Engineer: The target is a type II toxin-antitoxin system RelE family toxin from an unclassified Microbacterium.

Target sequence: MNWVTSFADSAWRDFDGLPPKIAQAIVEFTVHTLPENPLRMSKPLLEDFEGLQSARRGDYRVLFYLEEPNQLIVVRARHRRDAYRPPAPGMN

Starting nanobody, numbered sequentially along the chain: QVQLQESGGGLVQAGGSLRLSCAASGTISSIYLWGWYRQAPGKERELVASIFSSGRTYYADSVKGRFTISRDNAKNTVYLQMNSLKPEDTAVYYCAVYAYLPGSSSSLYHYWGQGTQVTVSS

Structure prediction before any mutation:
């Protein structure tokens, strides 16, 4: 399965708040590493965040979902202290 | 799709300066992130500097204060001004981009240039 990464508007807004080194690292992770096996590299979220996966990159969390046939859609990229703050990012 | 053409490499003495350019052409919706990478023989490729569409920049510690990344959006071109060059800066320098293509604005694609040699003699 060759997942192709895209970024929702909510993820773009999150990137504006990240240090540039971190933003660079997360882009590289989500484009090159995460798509290799996204479900193995993440955990499913529950309750208000149900339907999203969370992958760890250092102190940061990347929230995404998979959309068939091959889309990996990043919806949030934040420090762990803010990553699960309501409201959950929308899917679509 | 997207082609990247680097230029500006060459041989320079330690303490000298070079300016690298990378022009992007082809069918591009927008470029989100420009990067300059380098790879010396026998070493891993490393990110040197990058510039986001917002204008924010990143520099590797080894080049901070000596290198400056900039861009000209009208020309779809990114530059790397390299000052106070050291023999340790000798490497092939690669331009890379993360870009959206027309009709797929929700997907980022990563493209590499062919590289340009920079040699700094002592």

Analyst: All structures here are generated by a model, and the effects on binding are predicted from them rather than measured.

Engineer: What does Y to P at position 98 of the binder do?

Analyst: It comes out far behind the starting design in the prediction. Y98, in CDR3, packs against the target's V27, V31 and H32 and hydrogen-bonds to that histidine. Proline has neither the reach nor the hydroxyl, and it constrains the backbone, which may explain why the model cannot place this variant reliably.

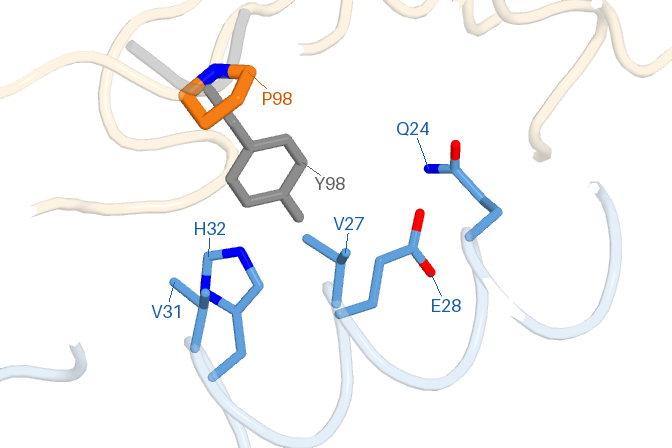
Y to P at position 98, overlaid on the earlier pose near target V27, V31 and H32, with the old side chain gray, the new one orange and target residues blue. In every panel, a dashed line is a polar contact in that particular model; only those that persist from model to model count as bonds in the text.

Engineer: How about Y to W at position 98 with Y to A at position 100?

Analyst: That is a large predicted loss, with no dependable pose. Tryptophan keeps an aromatic ring at 98 but changes its shape, while alanine removes the CDR3 tyrosine that packs against and hydrogen-bonds to the target's W12. Either could be responsible.

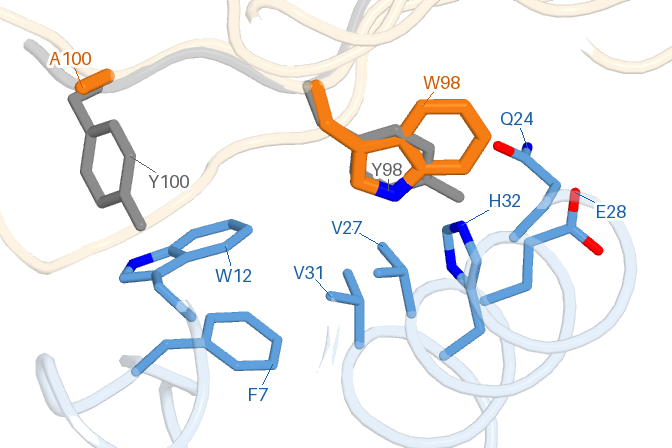
Y to W at position 98 and Y to A at position 100, with target W12, V27, V31 and H32.

Engineer: And Y to Q at position 32 with Y to R at position 98?

Analyst: The pair ranks far worse, and its placement is uncertain. The binder's Y32, in CDR1, rests against the target's W12, so both edits remove a contacting ring. Arginine's charge also seems ill suited to the target valines beside position 98.

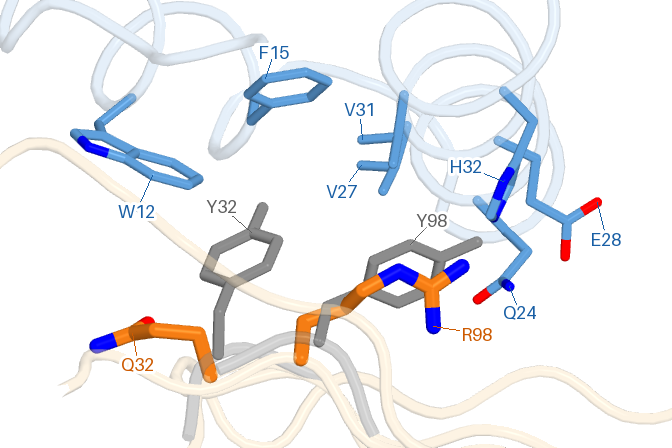
Y to Q at position 32 and Y to R at position 98, overlaid on the earlier pose near target W12, V27 and H32.

Engineer: What about L to A at position 33 with S to M at position 107?

Analyst: This variant is a much poorer predicted binder. L33, in CDR1, lies against the target's Q24, and S107, in CDR3, only grazes target V4, T5, S6 and Q71. Alanine could leave a gap or methionine could crowd the target, but there is no trustworthy pose to tell us.

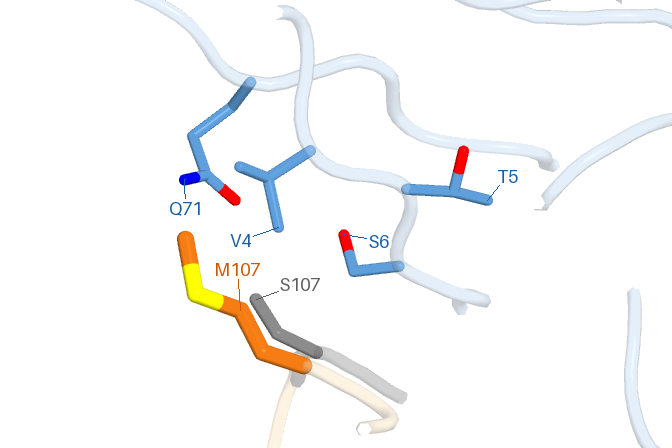
S to M at position 107, overlaid on the earlier pose beside target V4, T5, S6 and Q71.

Engineer: What happens with L to M at position 33 alone?

Analyst: It ranks far worse, and no convincing complex emerges. Methionine is hydrophobic and close to leucine in size, but unbranched and more flexible. I infer that shape matters at this spot by the target's Q24.

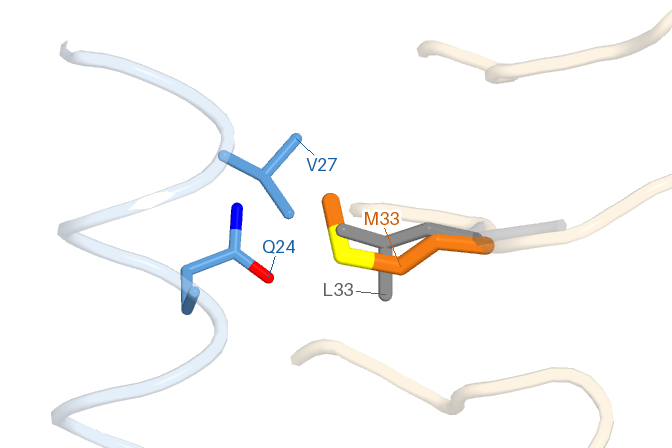
L to M at position 33, overlaid on the earlier pose near target Q24 and V27.

Engineer: And L to F at position 33 with S to L at position 107?

Analyst: The predicted loss is large, and the pose is unreliable. Both edits add bulk, a ring by the target's Q24 and a branched chain by its strand around T5. Crowding at either site is plausible.

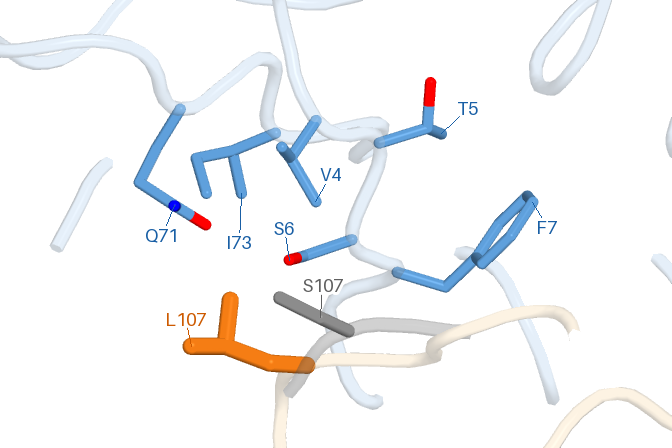
S to L at position 107, with target V4, T5, S6 and Q71.

Engineer: How does S to N at position 54 with H to F at position 110 fare?

Analyst: It comes out far ahead in the prediction and becomes the running best. In CDR2, S54 has no steady contact, whereas the longer asparagine hydrogen-bonds to the target's D16. In CDR3, phenylalanine gives up histidine's hydrogen bond to the target's H32 but still packs against it, and a nonpolar ring may suit that surface. The binder's L33 also gains packing on target V27, and its S107 a hydrogen bond to target Q71. Neither edit can take the credit alone.

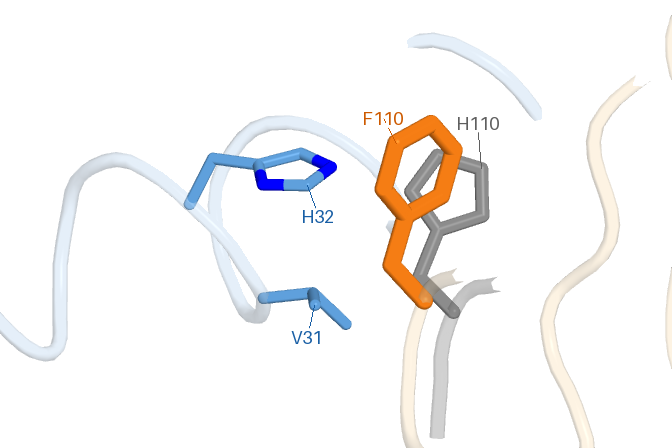
H to F at position 110, beside target V31 and H32.

Engineer: On that design, what does Y to F at position 100 do?

Analyst: It gives a predicted gain and is carried forward. In the running best, Y100 packs on the target's W12 without its earlier hydrogen bond, so the hydroxyl looks dispensable, and phenylalanine keeps the packing. The binder's S106 gains a backbone hydrogen bond with target F7, and its L108 reaches target V31, while the bonds from binder N54 to D16 and binder S107 to Q71 drop out. The benefit may come from the loop settling differently.

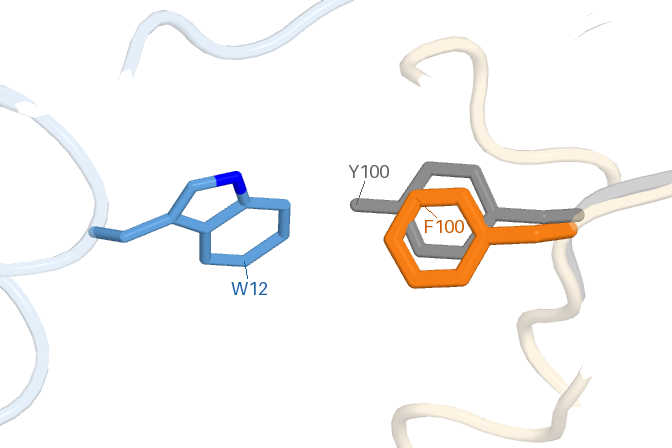
Y to F at position 100, beside target W12.

Engineer: What about Y to R at position 98 with L to V at position 108?

Analyst: That ranks far worse than the running best, with no credible pose. Besides losing Y98, it shortens the CDR3 leucine that packs against the target's F7, W12 and V31 and pairs through its backbone with T5. Both edits plausibly weaken the hydrophobic contact.

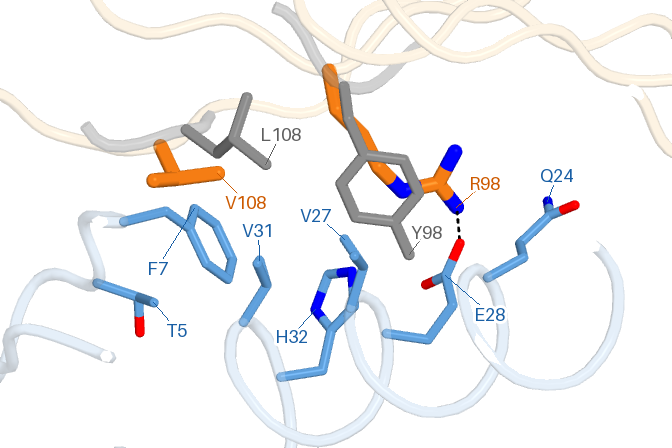
Y to R at position 98 and L to V at position 108, with target T5, F7, V27, V31 and H32.

Engineer: And S to G at position 107?

Analyst: The prediction is essentially level, so serine stays. Here it hydrogen-bonds to the target's S6, while glycine only brushes V4, T5 and S6. The binder also loses its S106 bond to F7 and its L108 packing on V31, so these contacts appear to be expendable.

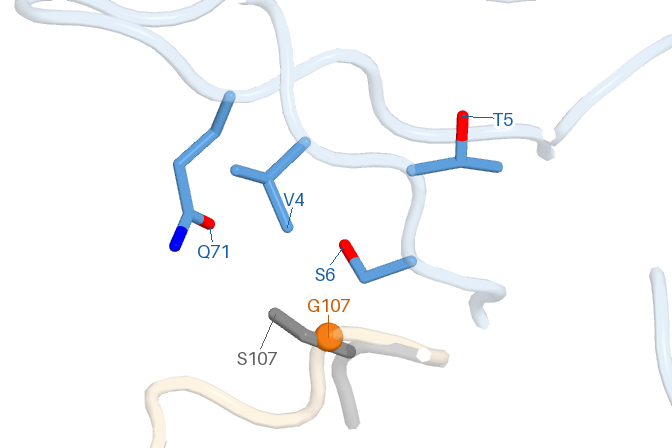
S to G at position 107, with target V4, T5, S6 and Q71.

Engineer: How about R to K at position 56 with F to Y at position 110?

Analyst: It is a poorer predicted binder. R56, in CDR2, hydrogen-bonds to the backbone of the target's D16 and L18 and packs on P20. Lysine keeps D16 and P20 but loses L18, perhaps because its amine cannot span what arginine's broad tip does. Tyrosine at 110 still packs on target H32, and the binder's S107 regains its bond to Q71. The lost backbone bond is a reasonable suspect, though the added hydroxyl could contribute.

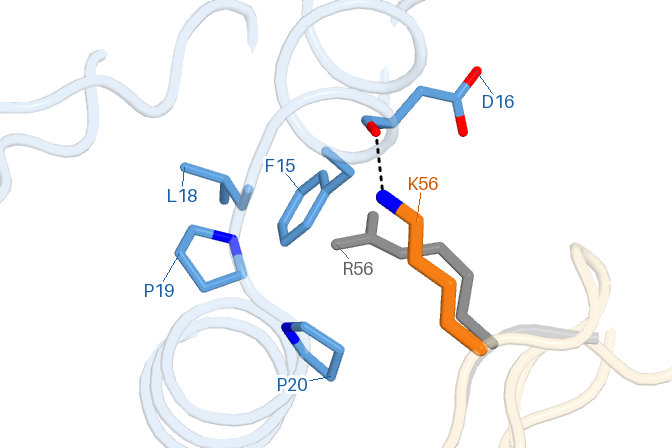
R to K at position 56, with target F15, D16, L18 and P20.

Engineer: What comes of P to R at position 102 with S to G at position 107?

Analyst: This variant ranks better, and both edits join the running best. Glycine sheds the same contacts as before, and alone it makes no real difference, which points to position 102 or the combination. Yet neither proline nor arginine at that CDR3 position touches the target steadily, so the contacts don't explain the gain.

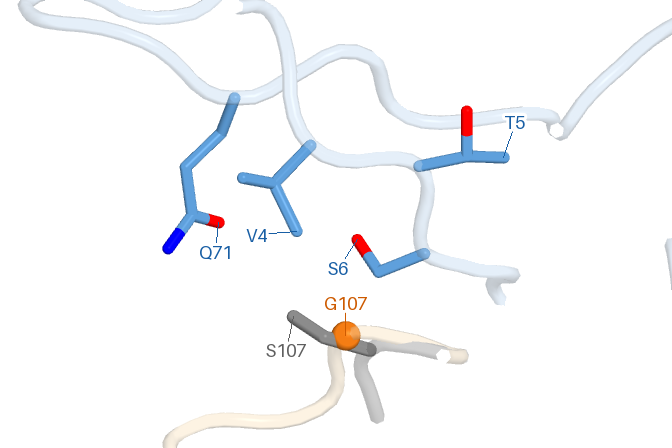
S to G at position 107, next to target V4, T5, S6 and Q71.

Engineer: And L to Q at position 33 with N to K at position 54?

Analyst: It falls far behind in the prediction and has no reliable placement. In the running best, L33 only skims the target's Q24 and V27, and N54 again hydrogen-bonds to target D16. Lysine could in principle pair with that aspartate, but it may be too long, or a polar group at 33 may unsettle the binder.

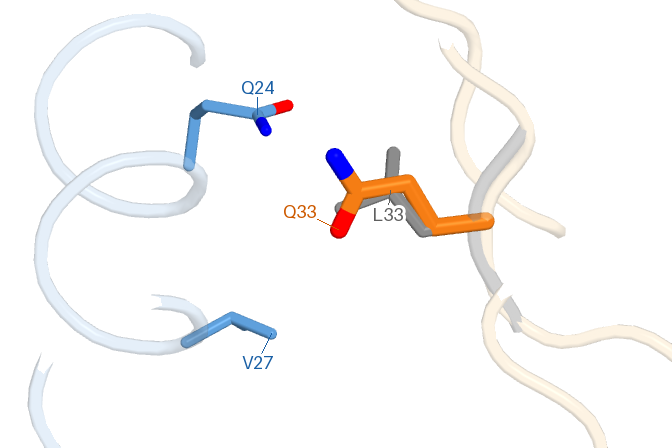
L to Q at position 33, overlaid on the earlier pose near target Q24 and V27.

Engineer: What about L to W at position 33 with Y to K at position 98?

Analyst: That brings a large predicted loss, and the model settles on no firm pose. Tryptophan may be too bulky by the target's Q24 and V27, while lysine replaces the ring against V27, V31 and H32 with a flexible, charged chain.

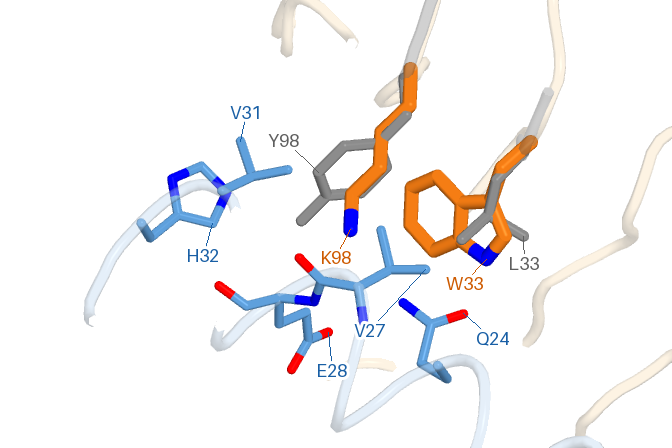
L to W at position 33 and Y to K at position 98, overlaid on the earlier pose near target Q24, V27, V31 and H32.

Engineer: What does F to L at position 100 do?

Analyst: It ranks about the same, and phenylalanine is retained. Leucine loses steady contact with the target's W12, but the binder's L108 now packs there. That may compensate, and it suggests a ring at 100 is optional.

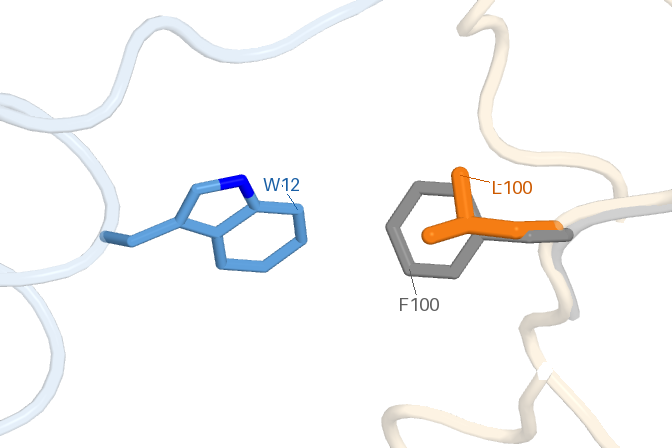
F to L at position 100, beside target W12.

Engineer: How about Y to L at position 58 with L to Q at position 108?

Analyst: The variant is a far poorer predicted binder. At 58, in CDR2, packing shifts from the target's P20 and K21 to K21 and Q24. Glutamine at 108 loses both the backbone bond with target T5 and the packing on F7, and only grazes the strand. New contacts from binder Y32 to target F15 and V27, and from binder F110 to target V31, don't make up for the changes. Losing hold of the strand may matter most, though neither edit is isolated.

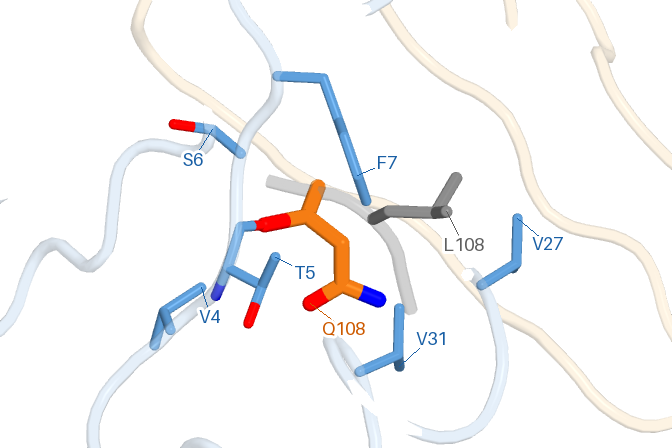
L to Q at position 108, with target V4, T5, S6 and F7.

Engineer: And Y to W at position 58 with Y to D at position 98?

Analyst: It ranks much worse, with no pose to rely on. Aspartate puts a short, negative side chain by the target's valines and near its E28, probably a poor match. The larger ring at 58 could also disturb packing on target P20 and K21.

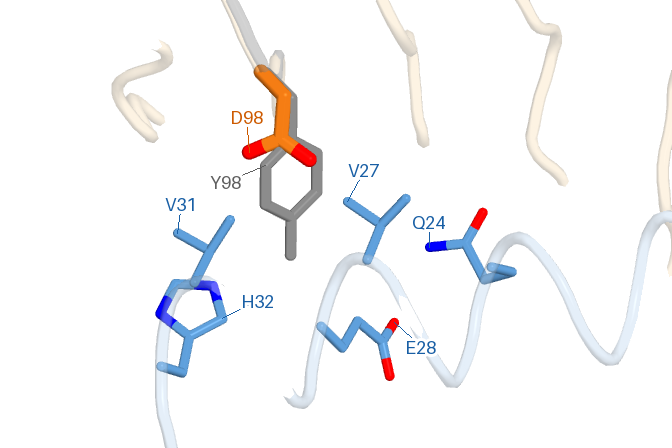
Y to D at position 98, overlaid on the earlier pose near target V27, E28, V31 and H32.

Engineer: What about L to I at position 33 with L to I at position 108?

Analyst: The prediction hardly moves, so both leucines stay. I33 packs more fully on the target's Q24 and V27, while I108 keeps the backbone bond with T5 and packs on T5 and F7. The binder's Y98 gains contact with target E28, and its Y58 loses P20. Branched hydrophobic side chains of this size seem to suit both sites.

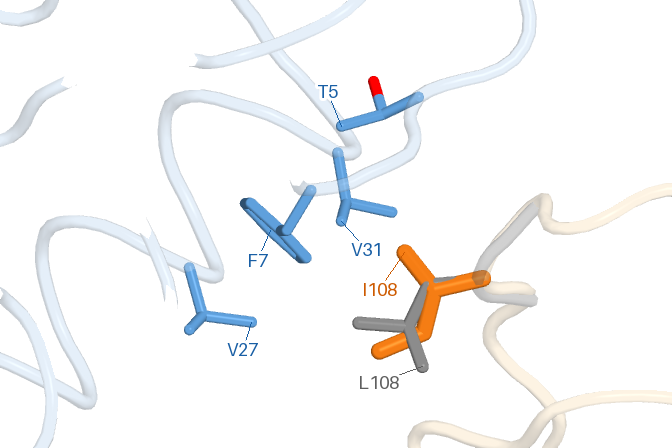
L to I at position 108, with target T5, F7, V27 and V31.

Engineer: And Y to Q at position 32 with Y to F at position 58?

Analyst: It comes out far behind in the prediction. Yet Q32 still packs on the target's W12, F58 still packs on P20 and K21, and the only contact lost is from binder F52 to target P20. Glutamine may be a poor substitute for a ring against tryptophan, but the contacts don't explain so large a drop.

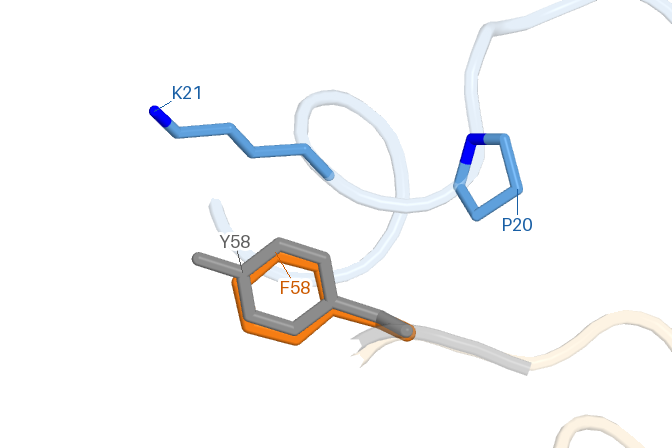
Y to F at position 58, with target P20 and K21.

Engineer: Which design is best overall?

Analyst: The one with S to N at position 54, Y to F at position 100, P to R at position 102, S to G at position 107 and H to F at position 110. It is a far better predicted binder than the start, with a confidently modelled interface.

Its sequence: QVQLQESGGGLVQAGGSLRLSCAASGTISSIYLWGWYRQAPGKERELVASIFSNGRTYYADSVKGRFTISRDNAKNTVYLQMNSLKPEDTAVYYCAVYAFLRGSSSGLYFYWGQGTQVTVSS

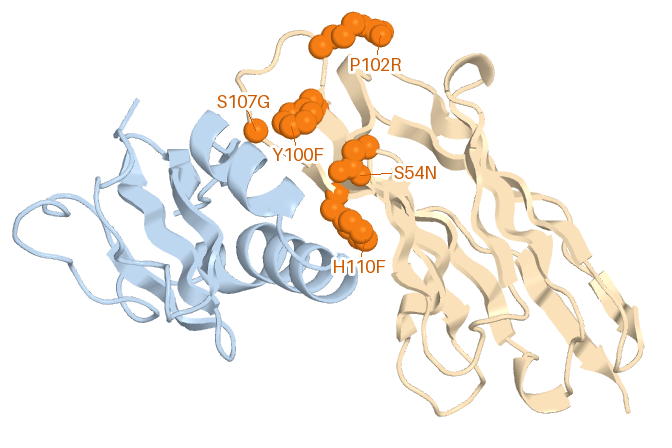
The whole final complex, with the target pale blue, the binder pale orange and side chains that differ from the start as orange spheres.

Engineer: What does this target want from a binder?

Analyst: The predictions favor aromatic cover for its helical surface: binder Y98 against V27, V31 and H32, F110 against H32, and Y32 against W12, joined by phenylalanine at 100, where leucine also serves. At the target's strand, they favor leucine or isoleucine at 108, packing on F7 with a backbone bond to T5.

Around the target's P20, the favored design has binder rings at 52 and 58, R56 bonding to the backbone of D16 and L18, and N54 bonding to D16. The binder's S50 and framework Y37, both unedited, hydrogen-bond to target Q24 and E28 respectively. Position 107 can be serine or glycine, and arginine at 102 is favored for reasons that remain unclear.

The predictions argue against replacing Y98, putting anything but leucine or isoleucine at 33, and placing polar side chains at 32 or 108. Most of those warnings rest on paired edits; only proline at 98 and methionine at 33 show their large predicted losses alone.